Biochemist: The target is ribonuclease P protein component 4: MPRKHEAKKKVYRTIALRRIHFLFSLAETYALTGKLQLSDRYVALARKMSMKYLVPIPSQFSRRFCKHCYCYLLPSLNCRVRIHRGMIIMYCMKCKKFNRIPLHTRTSQSK

The starting antibody Fv is: VH: QVQLVESGGGVVQPGRSLRLSCAASGFTFSRYVMHWVRQAPGKGLEWVAVMYLTGSYIDYVDSVKGRFTISRDNSKNTLYLQMNRLRAEDTAVYYCARERHDDYDPDSPFNYRYLDVWGQGTTVTVSS VL: DIQMTQSPSSLSASVGDRVTITCRASQGISKYLGWYQQKPGKAPKRLIYAASRLLSGVPSRFSGSGSGTEFTLTISSVQPEDFVTYYCLQSLSYPYTFGGGTKVEIK

Modelled complex:
Amino acid sequence: MPRKHEAKKKVYRTIALRRIHFLFSLAETYALTGKLQLSDRYVALARKMSMKYLVPIPSQFSRRFCKHCYCYLLPSLNCRVRIHRGMIIMYCMKCKKFNRIPLHTRTSQSK
Amino acid sequence: QVQLVESGGGVVQPGRSLRLSCAASGFTFSRYVMHWVRQAPGKGLEWVAVMYLTGSYIDYVDSVKGRFTISRDNSKNTLYLQMNRLRAEDTAVYYCARERHDDYDPDSPFNYRYLDVWGQGTTVTVSS
Amino acid sequence: DIQMTQSPSSLSASVGDRVTITCRASQGISKYLGWYQQKPGKAPKRLIYAASRLLSGVPSRFSGSGSGTEFTLTISSVQPEDFVTYYCLQSLSYPYTFGGGTKVEIK
Repeated sequence: MPRKHEAKKKVYRTIALRRIHFLFSLAETYALTGKLQLSDRYVALARKMSMKYLVPIPSQFSRRFCKHCYCYLLPSLNCRVRIHRGMIIMYCMKCKKFNRIPLHTRTSQSK
Repeated sequence: QVQLVESGGGVVQPGRSLRLSCAASGFTFSRYVMHWVRQAPGKGLEWVAVMYLTGSYIDYVDSVKGRFTISRDNSKNTLYLQMNRLRAEDTAVYYCARERHDDYDPDSPFNYRYLDVWGQGTTVTVSS
Repeated sequence: DIQMTQSPSSLSASVGDRVTITCRASQGISKYLGWYQQKPGKAPKRLIYAASRLLSGVPSRFSGSGSGTEFTLTISSVQPEDFVTYYCLQSLSYPYTFGGGTKVEIK
């Protein structure tokens, strides 16, 4: 009973994570062709999937949307980006708020 | 008509490199997840790598991690596989394949996927 | 990683026989299982996805069933063009994994 129930939840989380990756690839594709409203919809769908199946959005996407208004962020189009003291600082031009994201530290095999 | 054509295979010595190309035509290449699949002589199929539309997700079979790099140029409708530090066990026919997902299950929040279009393959032989 | 065990590795049949090929997954994969046909010297061709859904252009003698860990491909009345190799593929999680293949030979 518990083992079968846990396996079914693992399958759903696997599917949800795969769909989150795909939704962010769609969001980027449409942003690059100037269709930012579709990109915002795909970010919204990814967030709904994350909340429904309790799967965190992968950290690699943390700089792809605004943490305040949740619009898709594409540098030089709708946000400005700089690096300061180990932080990525992204200014969202839609809601006019700053997003601060730590730079990731790489892990070597000798550690 | 939908078509995938692989190229860049050949005979090389162990430790050398090759770059495979897969030219796509007849569909909007930038909208599809793409795969590499290989088949050693007389053996079964082995999945090698996947790349999503803009590289938001890339993954490899363990035996090629760190040696092979999948990439794409959506403006040229071309998928690539850079193969470094080639080994005898990499000898195979290499296929590129397009992934499709269905639209015919409206009651499921998840879609199913399959490899619907395959190229003819390009042969890589690694021998001394 | 999810291992796919396909059986048998080969079988012999006469034209008109019913042929059954099985795949077993090392863990539950729901219906994320496809079947592919490969003729000698050719690329694989899709037959079935989602365990049981027949793709367009595939003859109705092909059918699939199963969910979870156990899956079957059935050819209800094998035809001369069906004496080729068949593979299952799990597509739930990466790496995608194929079964070892089943060569269907004429008796």

Where do they meet?

Structural biologist: Mostly on a helical face of the target. Heavy-chain CDR-H2 covers H21, F22 and S25, while CDR-H3 and the light chain gather around I15 and R18. Numbering is sequential along each chain. All structures and binding outcomes here are predictions, with nothing measured.

Biochemist: What does heavy-chain S56F do in CDR-H2?

Structural biologist: Predicted binding is essentially unchanged, so the start remains the incumbent. Serine hydrogen-bonds to the target's H21 backbone and lies against S25 and F61. Phenylalanine keeps F61 and trades the others for F24, E28 and R64, so new packing may offset the lost bond.

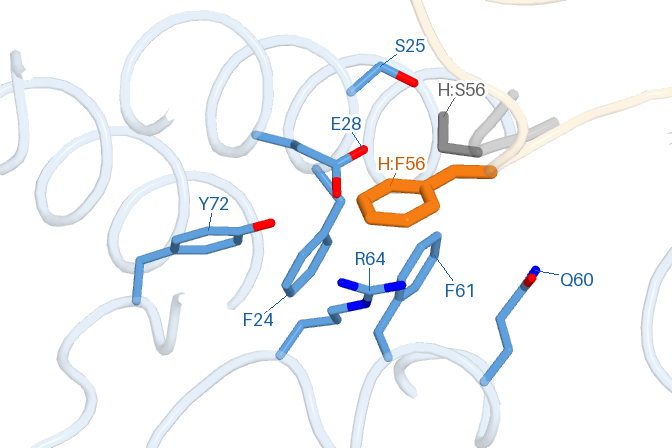
Heavy-chain S56F near target F24, S25, E28 and F61, with the old side chain gray, the new one orange and target residues blue. Dashes in these pictures mark polar contacts in a single prediction; the description keeps to bonds found in a majority of the models.

Biochemist: And heavy-chain L53P, in the same loop?

Structural biologist: It performs about the same in silico and is not kept. Proline retains the target's F22 and S25 but loses L26. Heavy-chain Y104 picks up target R19 and L45, which may compensate.

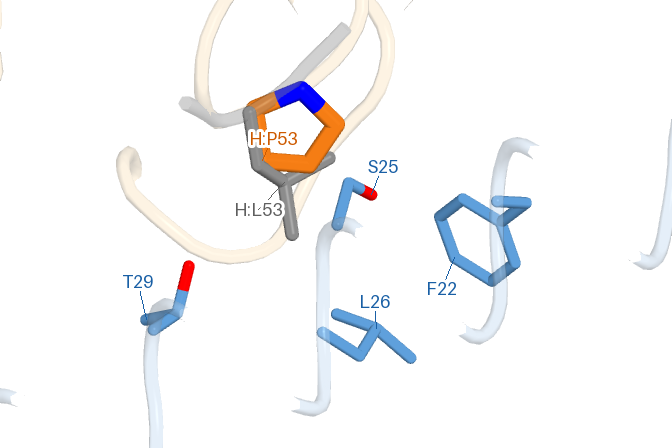
Heavy-chain L53P beside target F22, S25 and L26.

Biochemist: What about heavy-chain Y57I with light-chain Q27D/S30G?

Structural biologist: That trial underperforms in silico and is dropped. Isoleucine still meets the target's H21, glycine grazes V11 as serine did, and aspartate gains a salt bridge to K10. Heavy-chain S56 loses its backbone hydrogen bond to target Q60, but no single mutation can be blamed.

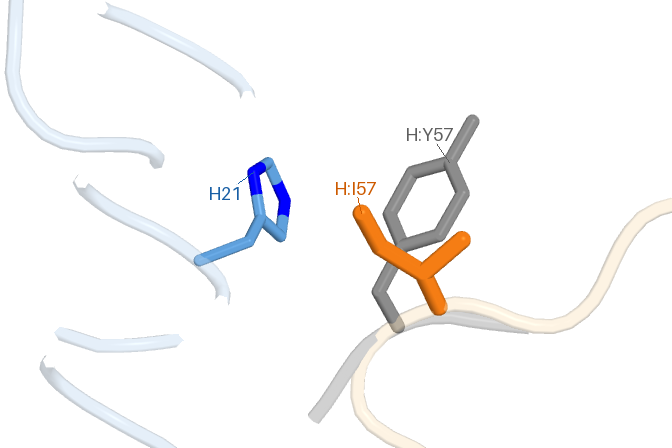
Heavy-chain Y57I beside target H21.

Biochemist: How does light-chain Y32H/S91E/Y96I fare?

Structural biologist: Predicted binding hardly moves, and the incumbent stays. Histidine preserves the packing against target I15. Position 91 bonds to target R18 through its backbone both before and after, so the new acid adds no salt bridge there. Isoleucine gives up the tyrosine's hydrogen bond to R18, a loss this combination tolerates.

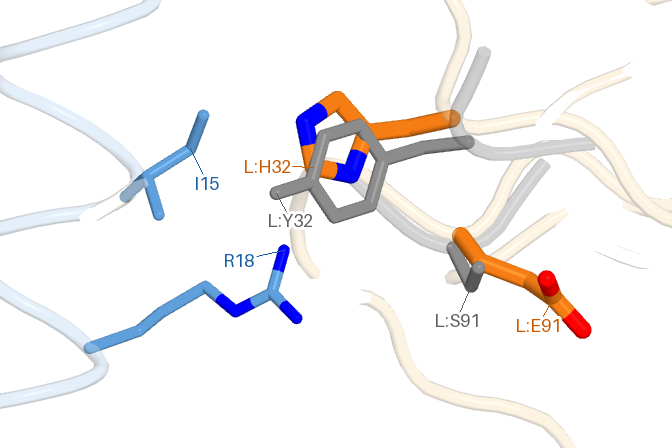
Light-chain Y32H/S91E beside target I15 and R18.

Biochemist: What happens with heavy-chain Y52F, which removes only a hydroxyl?

Structural biologist: It is predicted to stabilize the complex and becomes the incumbent. Both rings rest on the target's H21 and F22. A less polar ring may suit that aromatic patch, though the contacts themselves don't explain the gain.

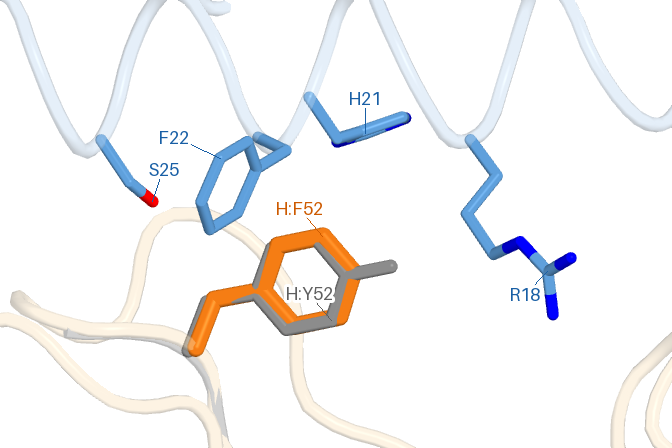
Heavy-chain Y52F near target H21 and F22.

Biochemist: And heavy-chain F52T/P106V/P109V on that background?

Structural biologist: Predicted binding is greatly reduced, so the incumbent stands. Beforehand, F52 covers the target's H21 and F22, and in CDR-H3, P109 lies against I15 and Y53 while P106 only brushes the surface. The variant has no reliable predicted placement. Losing the ring or loosening the loop by removing prolines could be responsible.

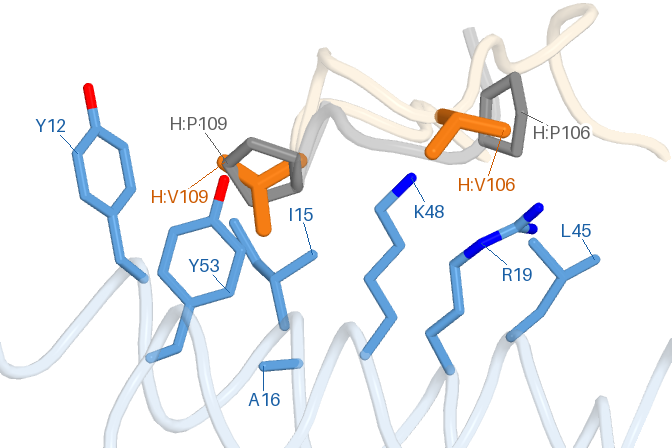
Heavy-chain P106V/P109V near target I15, R19, L45 and Y53.

Biochemist: What does heavy-chain F110Y do in CDR-H3?

Structural biologist: It leaves predicted binding about level and is set aside. The ring still sits against the target's Y12, and the hydroxyl adds a hydrogen bond to it. That bond may only repay the cost of taking the hydroxyl out of water.

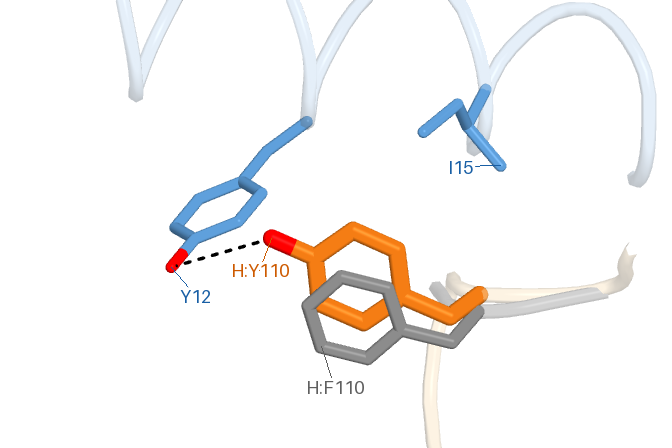
Heavy-chain F110Y beside target Y12 and I15.

Biochemist: How about heavy-chain S30I/S108N with light-chain G28S?

Structural biologist: The combination is predicted to destabilize the complex and is discarded. Isoleucine makes fuller contact with the target's T29, position 108 keeps its backbone hydrogen bond to R19, and light-chain position 28 still only skims V11. These contacts don't account for the decline.

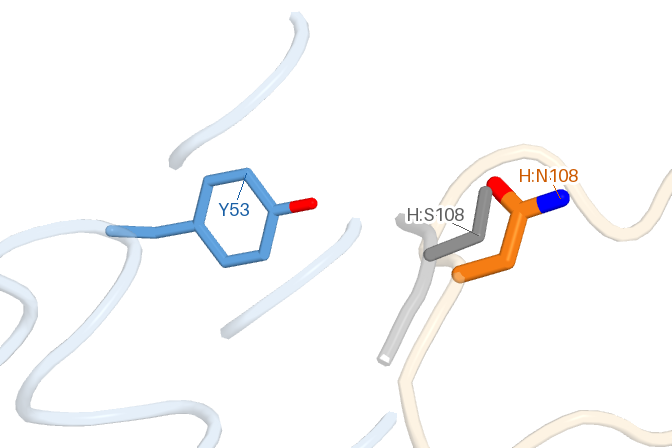
Heavy-chain S108N near target Y53.

Biochemist: And heavy-chain D105E with light-chain L92R/Y94L?

Structural biologist: It underperforms by a wide margin in silico and is not kept. In the incumbent, D105 bonds through its backbone to target R19, L92 lies on V11 and I15, and Y94 rests against R18. The variant cannot be placed with confidence. Arginine seems ill suited to a hydrophobic patch near the positive R18, but the other mutations may contribute.

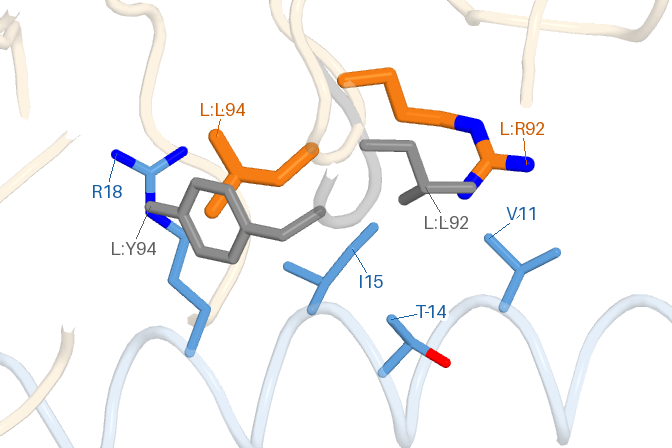
Light-chain L92R/Y94L beside target V11, T14, I15 and R18.

Biochemist: What comes of heavy-chain F52Y/P109I/R113Y?

Structural biologist: Predicted binding is improved, and this becomes the incumbent. Isoleucine packs against the target's Y12 and Y53, where proline met I15 and Y53. Tyrosine at 113 keeps the contact with target R18 without arginine's like charge. R18 also gains a salt bridge from heavy-chain E99, a hydrogen bond from light-chain Y94 and packing from light-chain Y96.

Position 52 returns to tyrosine with the same partners. Since phenylalanine was favored earlier, I infer that the gain comes from CDR-H3, though its two mutations cannot be separated.

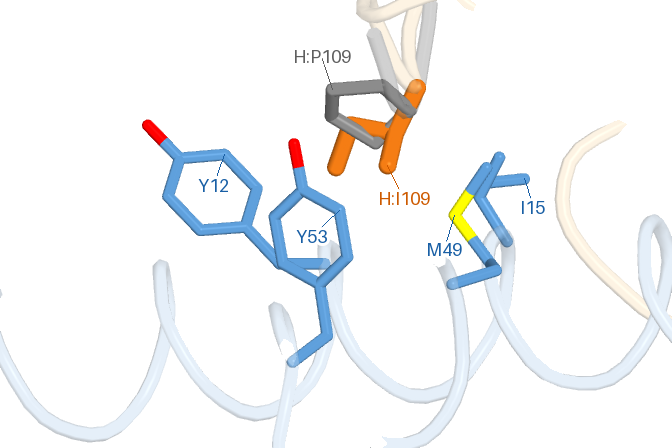
Heavy-chain P109I among target Y12, I15, M49 and Y53.

Biochemist: What about heavy-chain L53Y/T54N/N111W?

Structural biologist: It is predicted to destabilize the complex severely, leaving the incumbent in place. Tyrosine keeps leucine's partners, and tryptophan settles against target R19 and F22, whereas N111 only grazed R19. But N54 loses threonine's hydrogen bond to target E28 and most of its packing, and heavy-chain S56 lets go of H21, Q60 and F61. A disturbed CDR-H2 is a plausible cause.

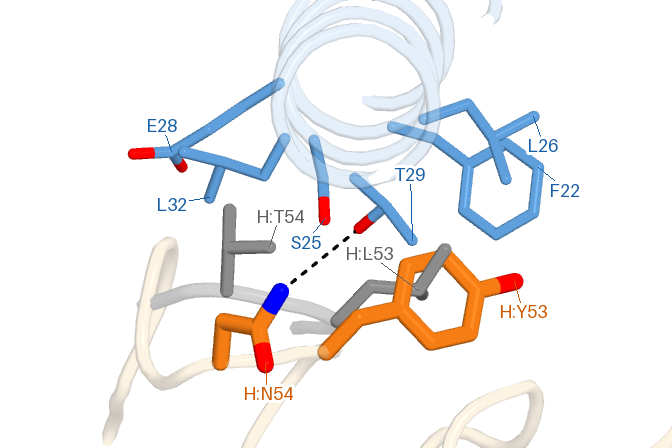
Heavy-chain L53Y/T54N near target F22, S25, L26, E28 and T29.

Biochemist: And heavy-chain L53I/I109Q/N111W?

Structural biologist: This trial roughly matches the incumbent in silico and doesn't replace it. Isoleucine at 53 preserves the packing on target F22, S25 and L26. Polar glutamine loses Y12 and Y53, while tryptophan gains packing on R19 and M49. Those changes may cancel.

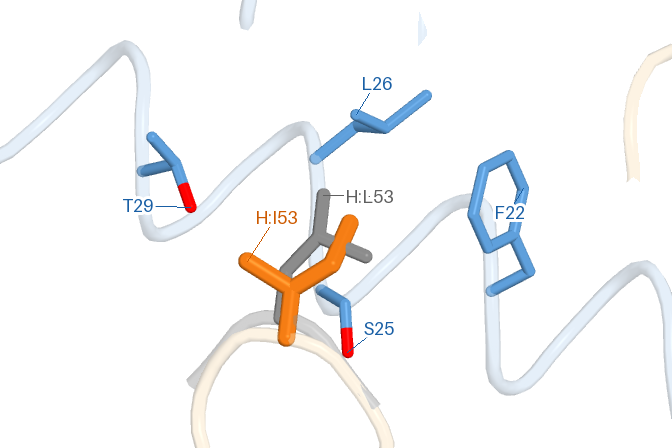
Heavy-chain L53I beside target F22, S25 and L26.

Biochemist: How does heavy-chain S108W/F110Y/N111W fare?

Structural biologist: It outperforms the incumbent in silico and takes its place. Position 108, previously without a steady partner, forms a backbone hydrogen bond to target R19. Y110 adds its bond to Y12, W111 packs against R19 and F22, and heavy-chain I109 now reaches A16. The bulkier loop may fit the helix more closely. F110Y alone was neutral earlier and N111W has appeared in mixed company, so the credit belongs to the set.

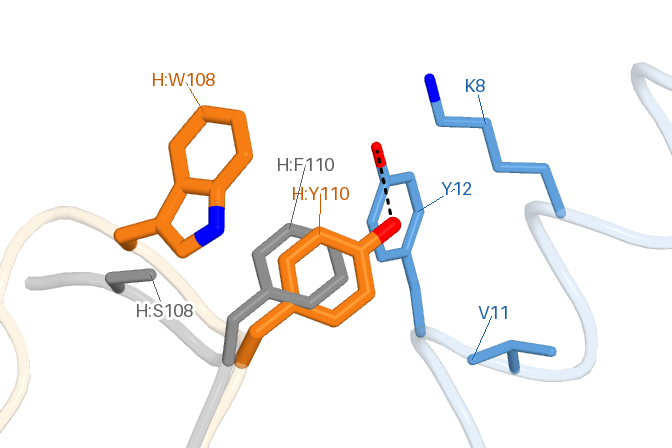
Heavy-chain S108W/F110Y near target K8, V11 and Y12.

Biochemist: And heavy-chain R31Y/Y52S with light-chain L92P?

Structural biologist: Predicted binding is sharply reduced, and the incumbent holds. In CDR-H1, tyrosine removes a like charge near target K35 but forfeits the hydrogen bond to Y30. Serine loses the ring's packing on H21 and F22. Proline keeps the backbone bond to R18 but abandons V11, T14 and I15. Uncovering both patches probably matters, though the effects aren't separated.

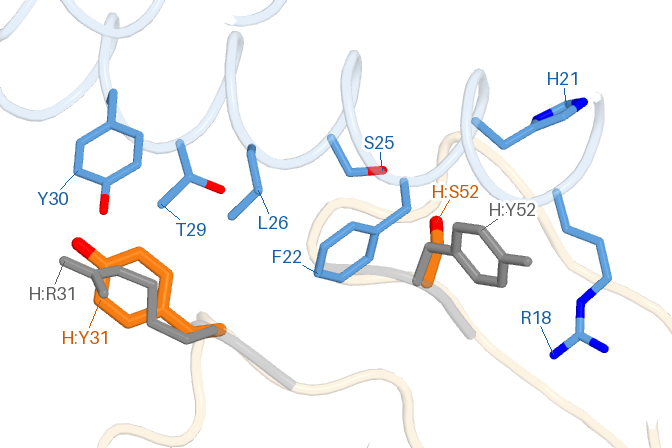
Heavy-chain R31Y/Y52S near target H21, F22, T29 and Y30.

Biochemist: Which design is best overall?

Structural biologist: The one carrying heavy-chain S108W/P109I/F110Y/N111W/R113Y, all in CDR-H3. It far outperforms the start in silico, with a confidently predicted interface.

Its sequence is: VH: QVQLVESGGGVVQPGRSLRLSCAASGFTFSRYVMHWVRQAPGKGLEWVAVMYLTGSYIDYVDSVKGRFTISRDNSKNTLYLQMNRLRAEDTAVYYCARERHDDYDPDWIYWYYYLDVWGQGTTVTVSS VL: DIQMTQSPSSLSASVGDRVTITCRASQGISKYLGWYQQKPGKAPKRLIYAASRLLSGVPSRFSGSGSGTEFTLTISSVQPEDFVTYYCLQSLSYPYTFGGGTKVEIK

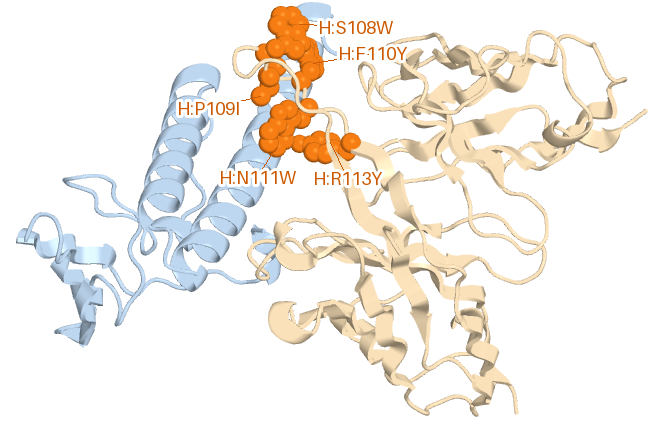
The final complex, with the target pale blue, the binder pale orange and side chains that differ from the start as orange spheres.

Biochemist: So what does this target want from a binder?

Structural biologist: The predictions favor hydrophobic and aromatic coverage of its helical face. On the heavy chain, that means a ring at 52 for target H21 and F22, isoleucine at 109 for Y12 and Y53, a ring at 110 for Y12, and tryptophans at 108 and 111 around R19. Target R18 is best served by heavy-chain E99 and tyrosines at heavy-chain 113 and light-chain 94 and 96, with no arginine beside it. Light-chain L92 covers V11 and I15, and heavy-chain T54 bonds to E28. Heavy-chain 53 and 56 allow some variety.

The predictions argue against small polar residues at heavy-chain 52, arginine or proline at light-chain 92, and changes that pull CDR-H2 from its partners. Those warnings, like most of the preferences, come from combined mutations, so each position's share is uncertain.